The target is a tetratricopeptide repeat protein from Actinomycetes, possibly a single domain of it.

Target sequence: MIQGQDCSFDSSGNDPGRPHGDVYDWFQRGSRLLKEGSPAAAAALLERAAEAEPESRSIREALARAQFNSRQYARAVDSFRLIVAANPTEDYAYFGLGLSLWRTGDMEAAQEPLAIAVAMRPDQRHYVSALNSVRATLRARRAS

Starting minibinder: MTEKERLIERLAELMGAEKAAALVEGHSDLDPEEVKPMAPFMTPEEAETFRAIIAIISRERNQ

All structures, and all verdicts on whether a mutation helped, hurt or preserved binding, came from computation rather than measurement.

## Trial 1: E18F + P37D

With E18F + P37D, predicted affinity fell sharply. In the template (the best design so far), Glu18 on helix 2 lay against target Thr137 and formed a salt bridge with Arg141, while Pro37 on helix 3 met target His126. Phenylalanine cannot keep that bridge, but the variant could not be placed reliably, and neither mutation can be singled out.

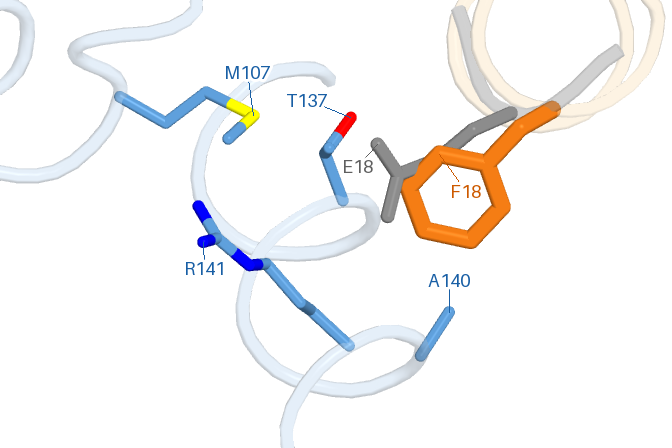
E18F near target Thr137 and Arg141, with the old side chain gray, the new one orange and target residues blue. Only one of the repeated predictions is pictured each time, with dashes for its possible hydrogen bonds; the description keeps to bonds found in a majority of the models.

## Trial 2: D29N

D29N left predicted affinity essentially unchanged. The binder's loop residue Asp29 had only grazed target Arg125, whereas Asn29 made a backbone hydrogen bond to it. That brought no clear benefit, so the template kept aspartate.

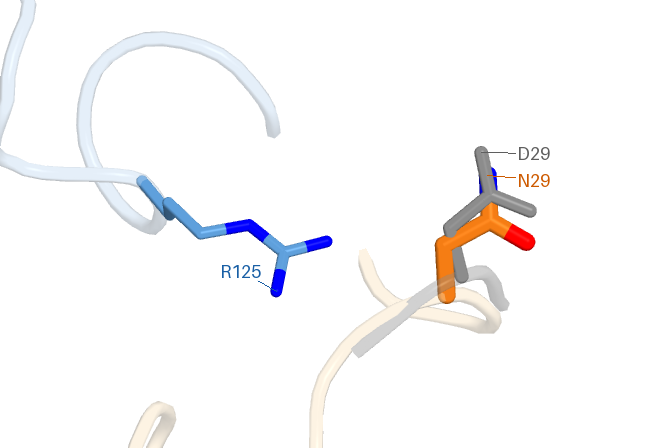
D29N beside target Arg125.

## Trial 3: A22I + E34Y

A22I + E34Y was computed to be strongly unfavorable, with no dependable binding pose. Binder Ala22 on helix 2 had sat against target Ser133 and made a backbone hydrogen bond to it, and Glu34 on helix 3 had formed a salt bridge with target Arg125. Crowding by isoleucine or loss of the charge pair could have been responsible.

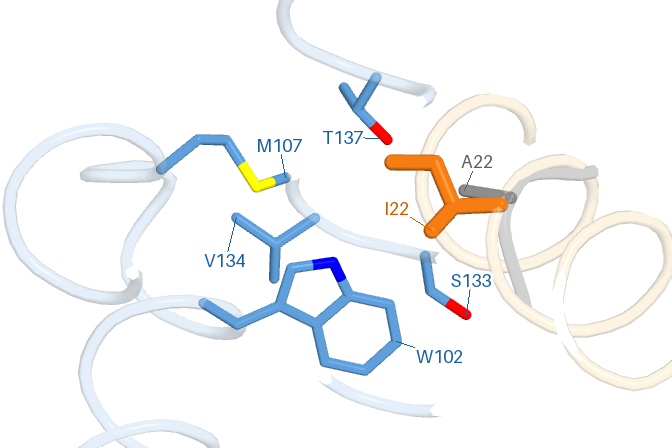
A22I overlaid on the template's pose, near target Trp102, Ser133 and Thr137.

## Trial 4: E18W + K19D

Predicted affinity decreased with E18W + K19D. On binder helix 2, Lys19 had rested on target Trp102 and Arg103; Asp19 hydrogen-bonded to the former and made a salt bridge with the latter. However, Trp18 lost the bridge to target Arg141 and only brushed Thr137. Binder Glu46 also lost its bridge to target Arg103, and binder Met15 came off target Trp102. These losses apparently outweighed the gains, which included several backbone hydrogen bonds.

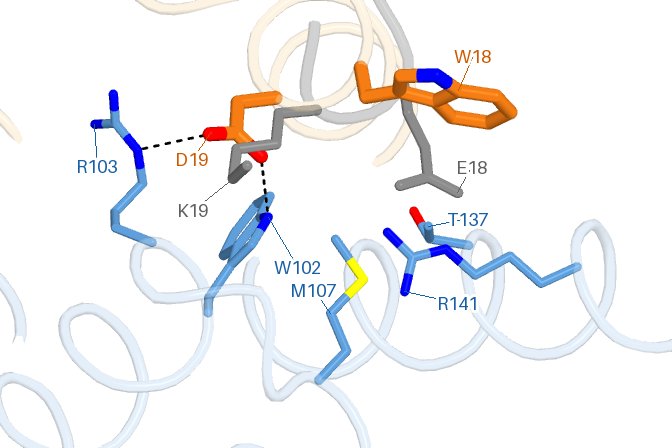
E18W + K19D with target Trp102, Arg103, Thr137 and Arg141.

## Trial 5: A22K + L30K

The predicted effect of A22K + L30K was strongly negative, and the complex could not be modelled with confidence. Binder Leu30, in a loop, had packed against target Arg125, His126 and Ser129. Lysine there may have been repelled by the arginine, while Lys22 may have been too long for alanine's place against target Ser133.

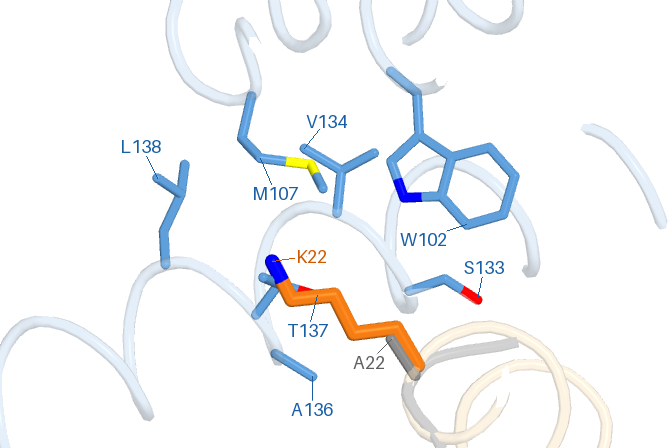
A22K overlaid on the template's pose, near target Trp102, Ser133 and Thr137.

## Trial 6: A22Q + L30M

A22Q + L30M produced a large fall in predicted affinity. Binder Gln22 kept the backbone bond to target Ser133 and added hydrogen bonds to Trp102 and Thr137, while Met30 lost leucine's contact with target Ser129. Binder Met15 and Leu23 both left target Trp102, and binder Glu18 left target Thr137. Glutamine may have wedged the surfaces apart, though its effect was not isolated.

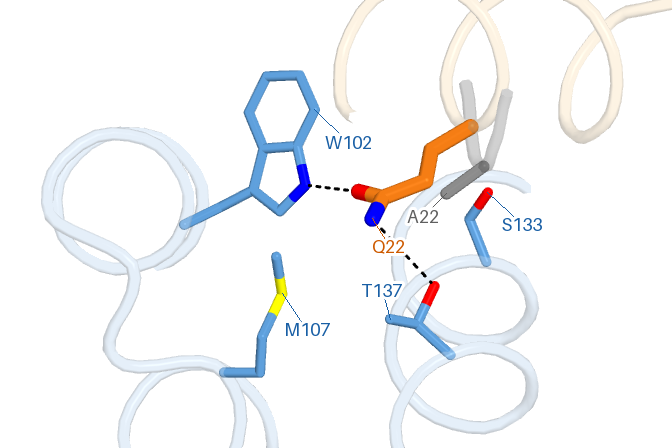
A22Q among target Trp102, Ser133 and Thr137.

## Trial 7: F41Y

For F41Y, predicted affinity decreased steeply. The binder's loop residue Phe41 had nestled among target Phe68, Phe80, Tyr92, Phe95, Gly96 and Leu99. Tyrosine kept these contacts except Tyr92, along with a backbone hydrogen bond to target Arg103. Its hydroxyl probably fitted poorly in such a nonpolar pocket.

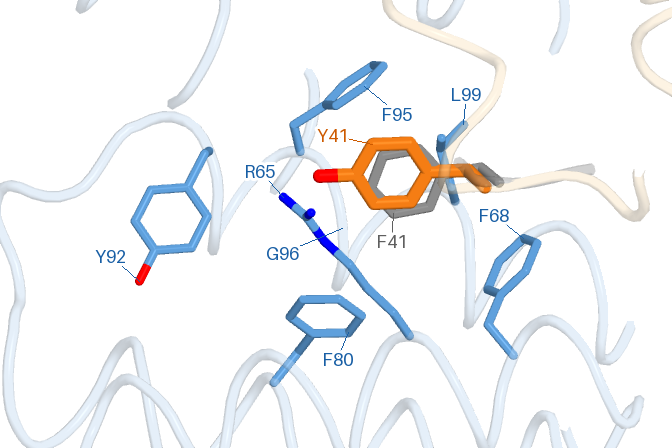
F41Y with target Phe68, Phe80, Tyr92, Phe95 and Leu99.

## Trial 8: E18D

E18D was computed to be highly unfavorable. Binder Asp18 made no lasting contact, losing both glutamate's packing on target Thr137 and its bridge to Arg141. The charge was the same but the side chain one carbon shorter, suggesting that reach mattered.

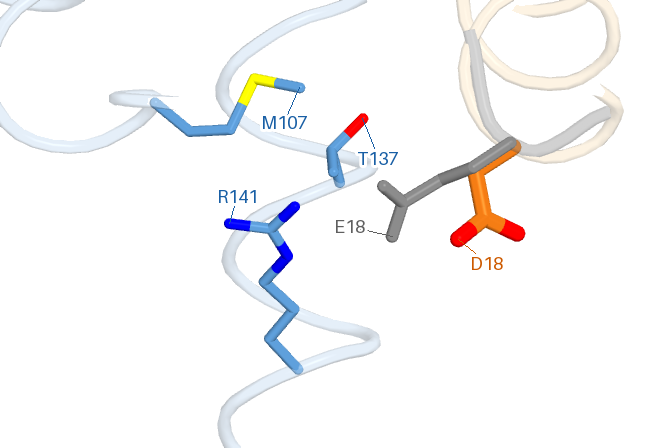
E18D near target Thr137 and Arg141.

## Trial 9: E46Q

Predicted affinity fell a long way with E46Q, and no reliable pose emerged. Glu46, on binder helix 4, had formed a salt bridge with target Arg103. Glutamine is similar in size but neutral, which pointed to the charge as the important feature.

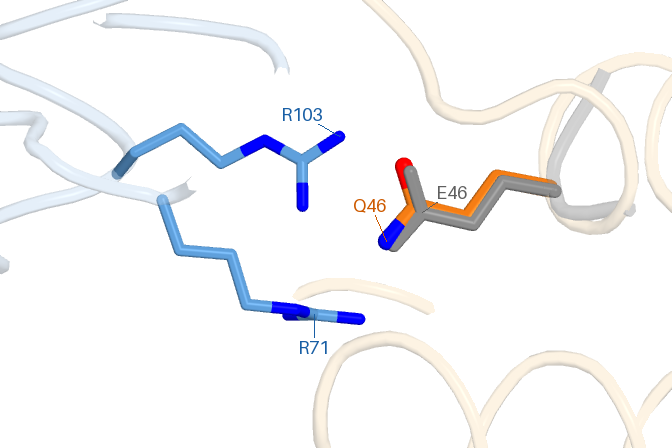
E46Q overlaid on the template's pose, near target Arg71 and Arg103.

## Trial 10: E46K

E46K had a strongly negative predicted effect and left the binder's placement uncertain. Lysine removed the acidic partner of target Arg103 and presumably repelled it as well, although neutralizing the position had already been very costly.

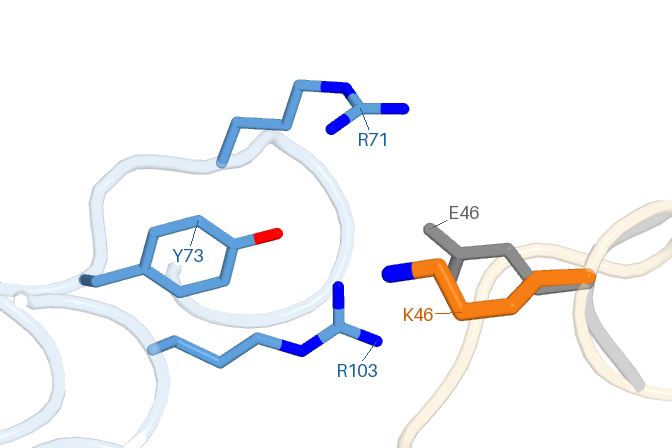
E46K overlaid on the template's pose, near target Arg71, Tyr73 and Arg103.

## Trial 11: L23V + P37L

With L23V + P37L, predicted affinity fell. Val23 on binder helix 2 still touched target Trp102, as leucine had, and binder Leu37 still touched target His126, as proline had. The contacts therefore did not explain the decline.

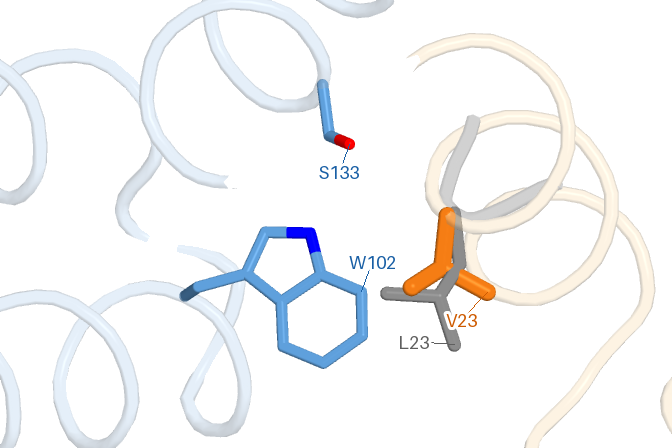
L23V beside target Trp102 and Ser133.

## Trial 12: E25K

The predicted effect of E25K was negative. Glu25 on binder helix 2 had just skimmed target Ala136, and lysine found no steady partner. Binder Met15 and Ala22 lost their packing on target Trp102 and Ser133, respectively, despite new contacts elsewhere. The charge reversal may have shifted the binder on this arginine-rich surface.

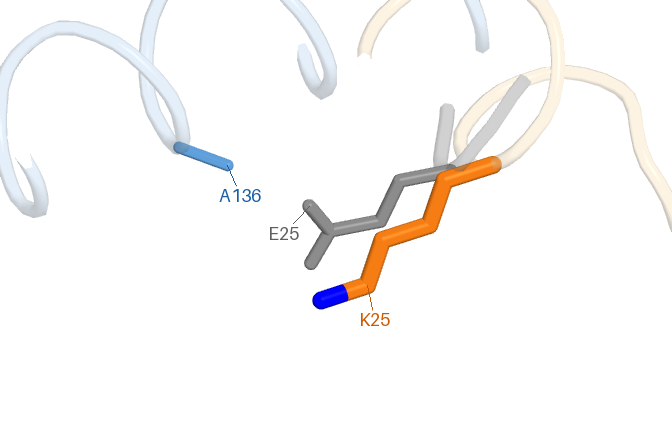
E25K near target Ala136.

## Trial 13: P40L

P40L brought a large decrease in predicted affinity, with no trustworthy pose. Binder Pro40 had made a backbone hydrogen bond to target Asn69. Leucine could in principle do the same, so proline's rigidity may have been what counted, shaping the loop that carries Phe41.

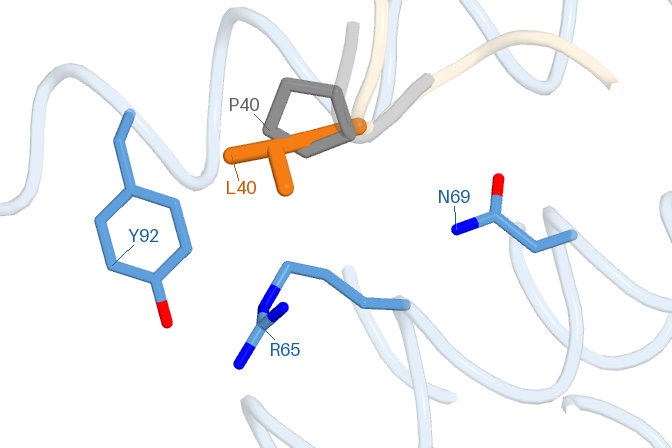
P40L near target Arg65, Asn69 and Tyr92.

## Trial 14: M42D + T43L

M42D + T43L was computed to be very unfavorable, and the binding mode was unresolved. In the binder loop, Met42 had only lightly touched target Phe68, Asn69 and Arg103, and Thr43 only Asn69. Such slight contacts hardly explained the result; the loop's shape may have been disturbed.

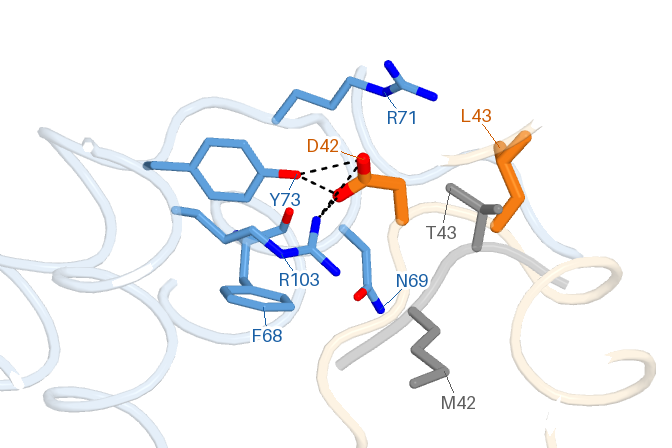
M42D + T43L near target Phe68, Asn69 and Arg103.

## Trial 15: A17P + A22G

With A17P + A22G, predicted affinity rose sharply. Binder position 17 had no steady target contact before or after. Gly22 gave up alanine's packing on target Ser133 but kept the backbone bond. Binder Glu25 settled onto target Ala136, while binder Gly26 lost its backbone bond to target Ser129. Glycine may have let helix 2 sit closer, or proline may have steadied the start of that helix; the two were not tested apart. Both entered the template.

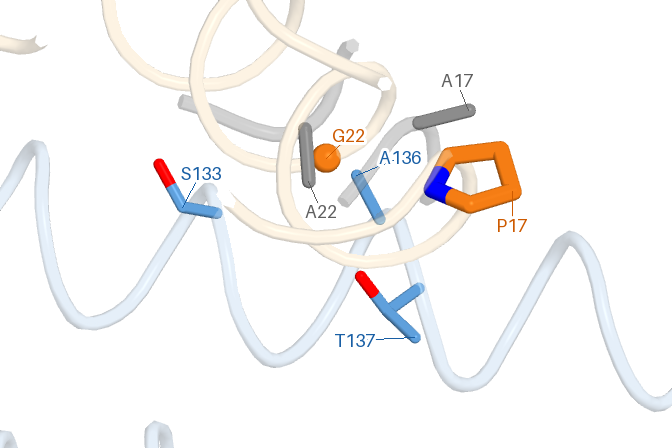
A17P + A22G with target Ser133, Ala136 and Thr137.

## Trial 16: H27F

Predicted affinity increased when H27F was made on the new template. His27 on binder helix 2 had touched target Ser129 and hydrogen-bonded to Ser133. Phenylalanine gave up that bond but packed against target His126, Ser129 and Ala130. Backbone hydrogen bonds also formed from binder Gly26 to target Ser129 and from binder Asp29 to target Arg125. Broader nonpolar packing seemed to repay the lost bond, and the mutation was kept.

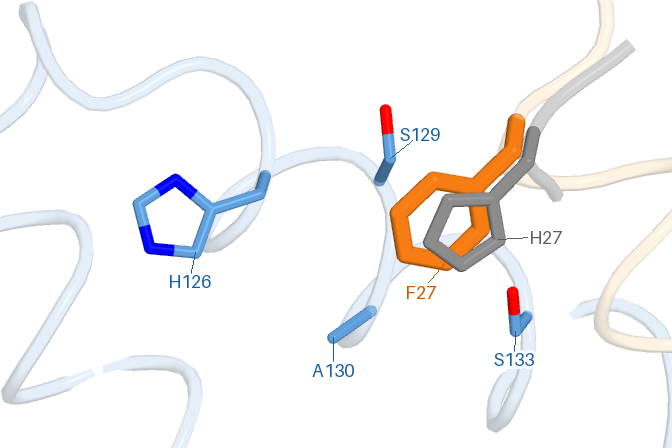
H27F among target His126, Ser129, Ala130 and Ser133.

## What the target wants

The best design carried A17P + A22G + H27F. It had a confidently modelled interface and far higher predicted affinity than the starting binder.

Final sequence: MTEKERLIERLAELMGPEKAAGLVEGFSDLDPEEVKPMAPFMTPEEAETFRAIIAIISRERNQ

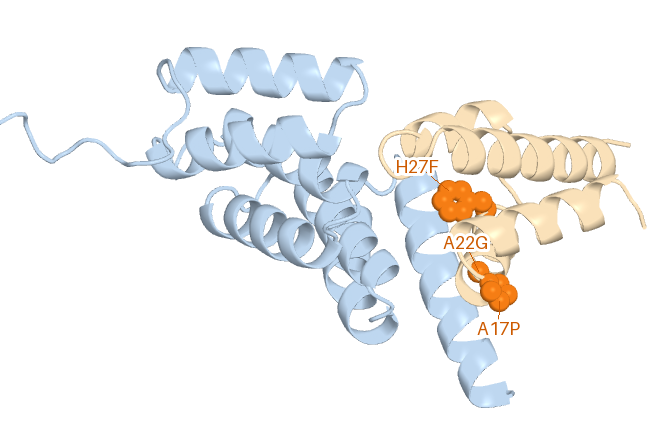
The final complex, with the target pale blue, the binder pale orange and side chains changed from the start as orange spheres.

The predictions favor a nonpolar center. On the binder, that means Phe41, without a hydroxyl, in the pocket around target Phe68 and Phe95, and Phe27 against target His126, Ser129 and Ala130. In the final model, binder Met38 also covered target Phe95 and Leu99, and binder Met15, Lys19 and Leu23 surrounded target Trp102.

Around this center, the predictions favor acids facing the target's arginines, most clearly binder Glu18 with Arg141 and Glu46 with Arg103. The final model also paired binder Glu25 with target Arg139, and binder Asp29 and Glu34 with target Arg125, although asparagine at 29 had been tolerated earlier.

The models argue against shortening binder Glu18, neutralizing Glu46, placing lysine at 25 or 46, or replacing Pro40 with leucine. They also appear to favor a very small residue at binder position 22, opposite target Ser133, though every mutation there came paired with another. Extra hydrogen bonds were no assurance of a predicted gain, particularly when established packing was lost.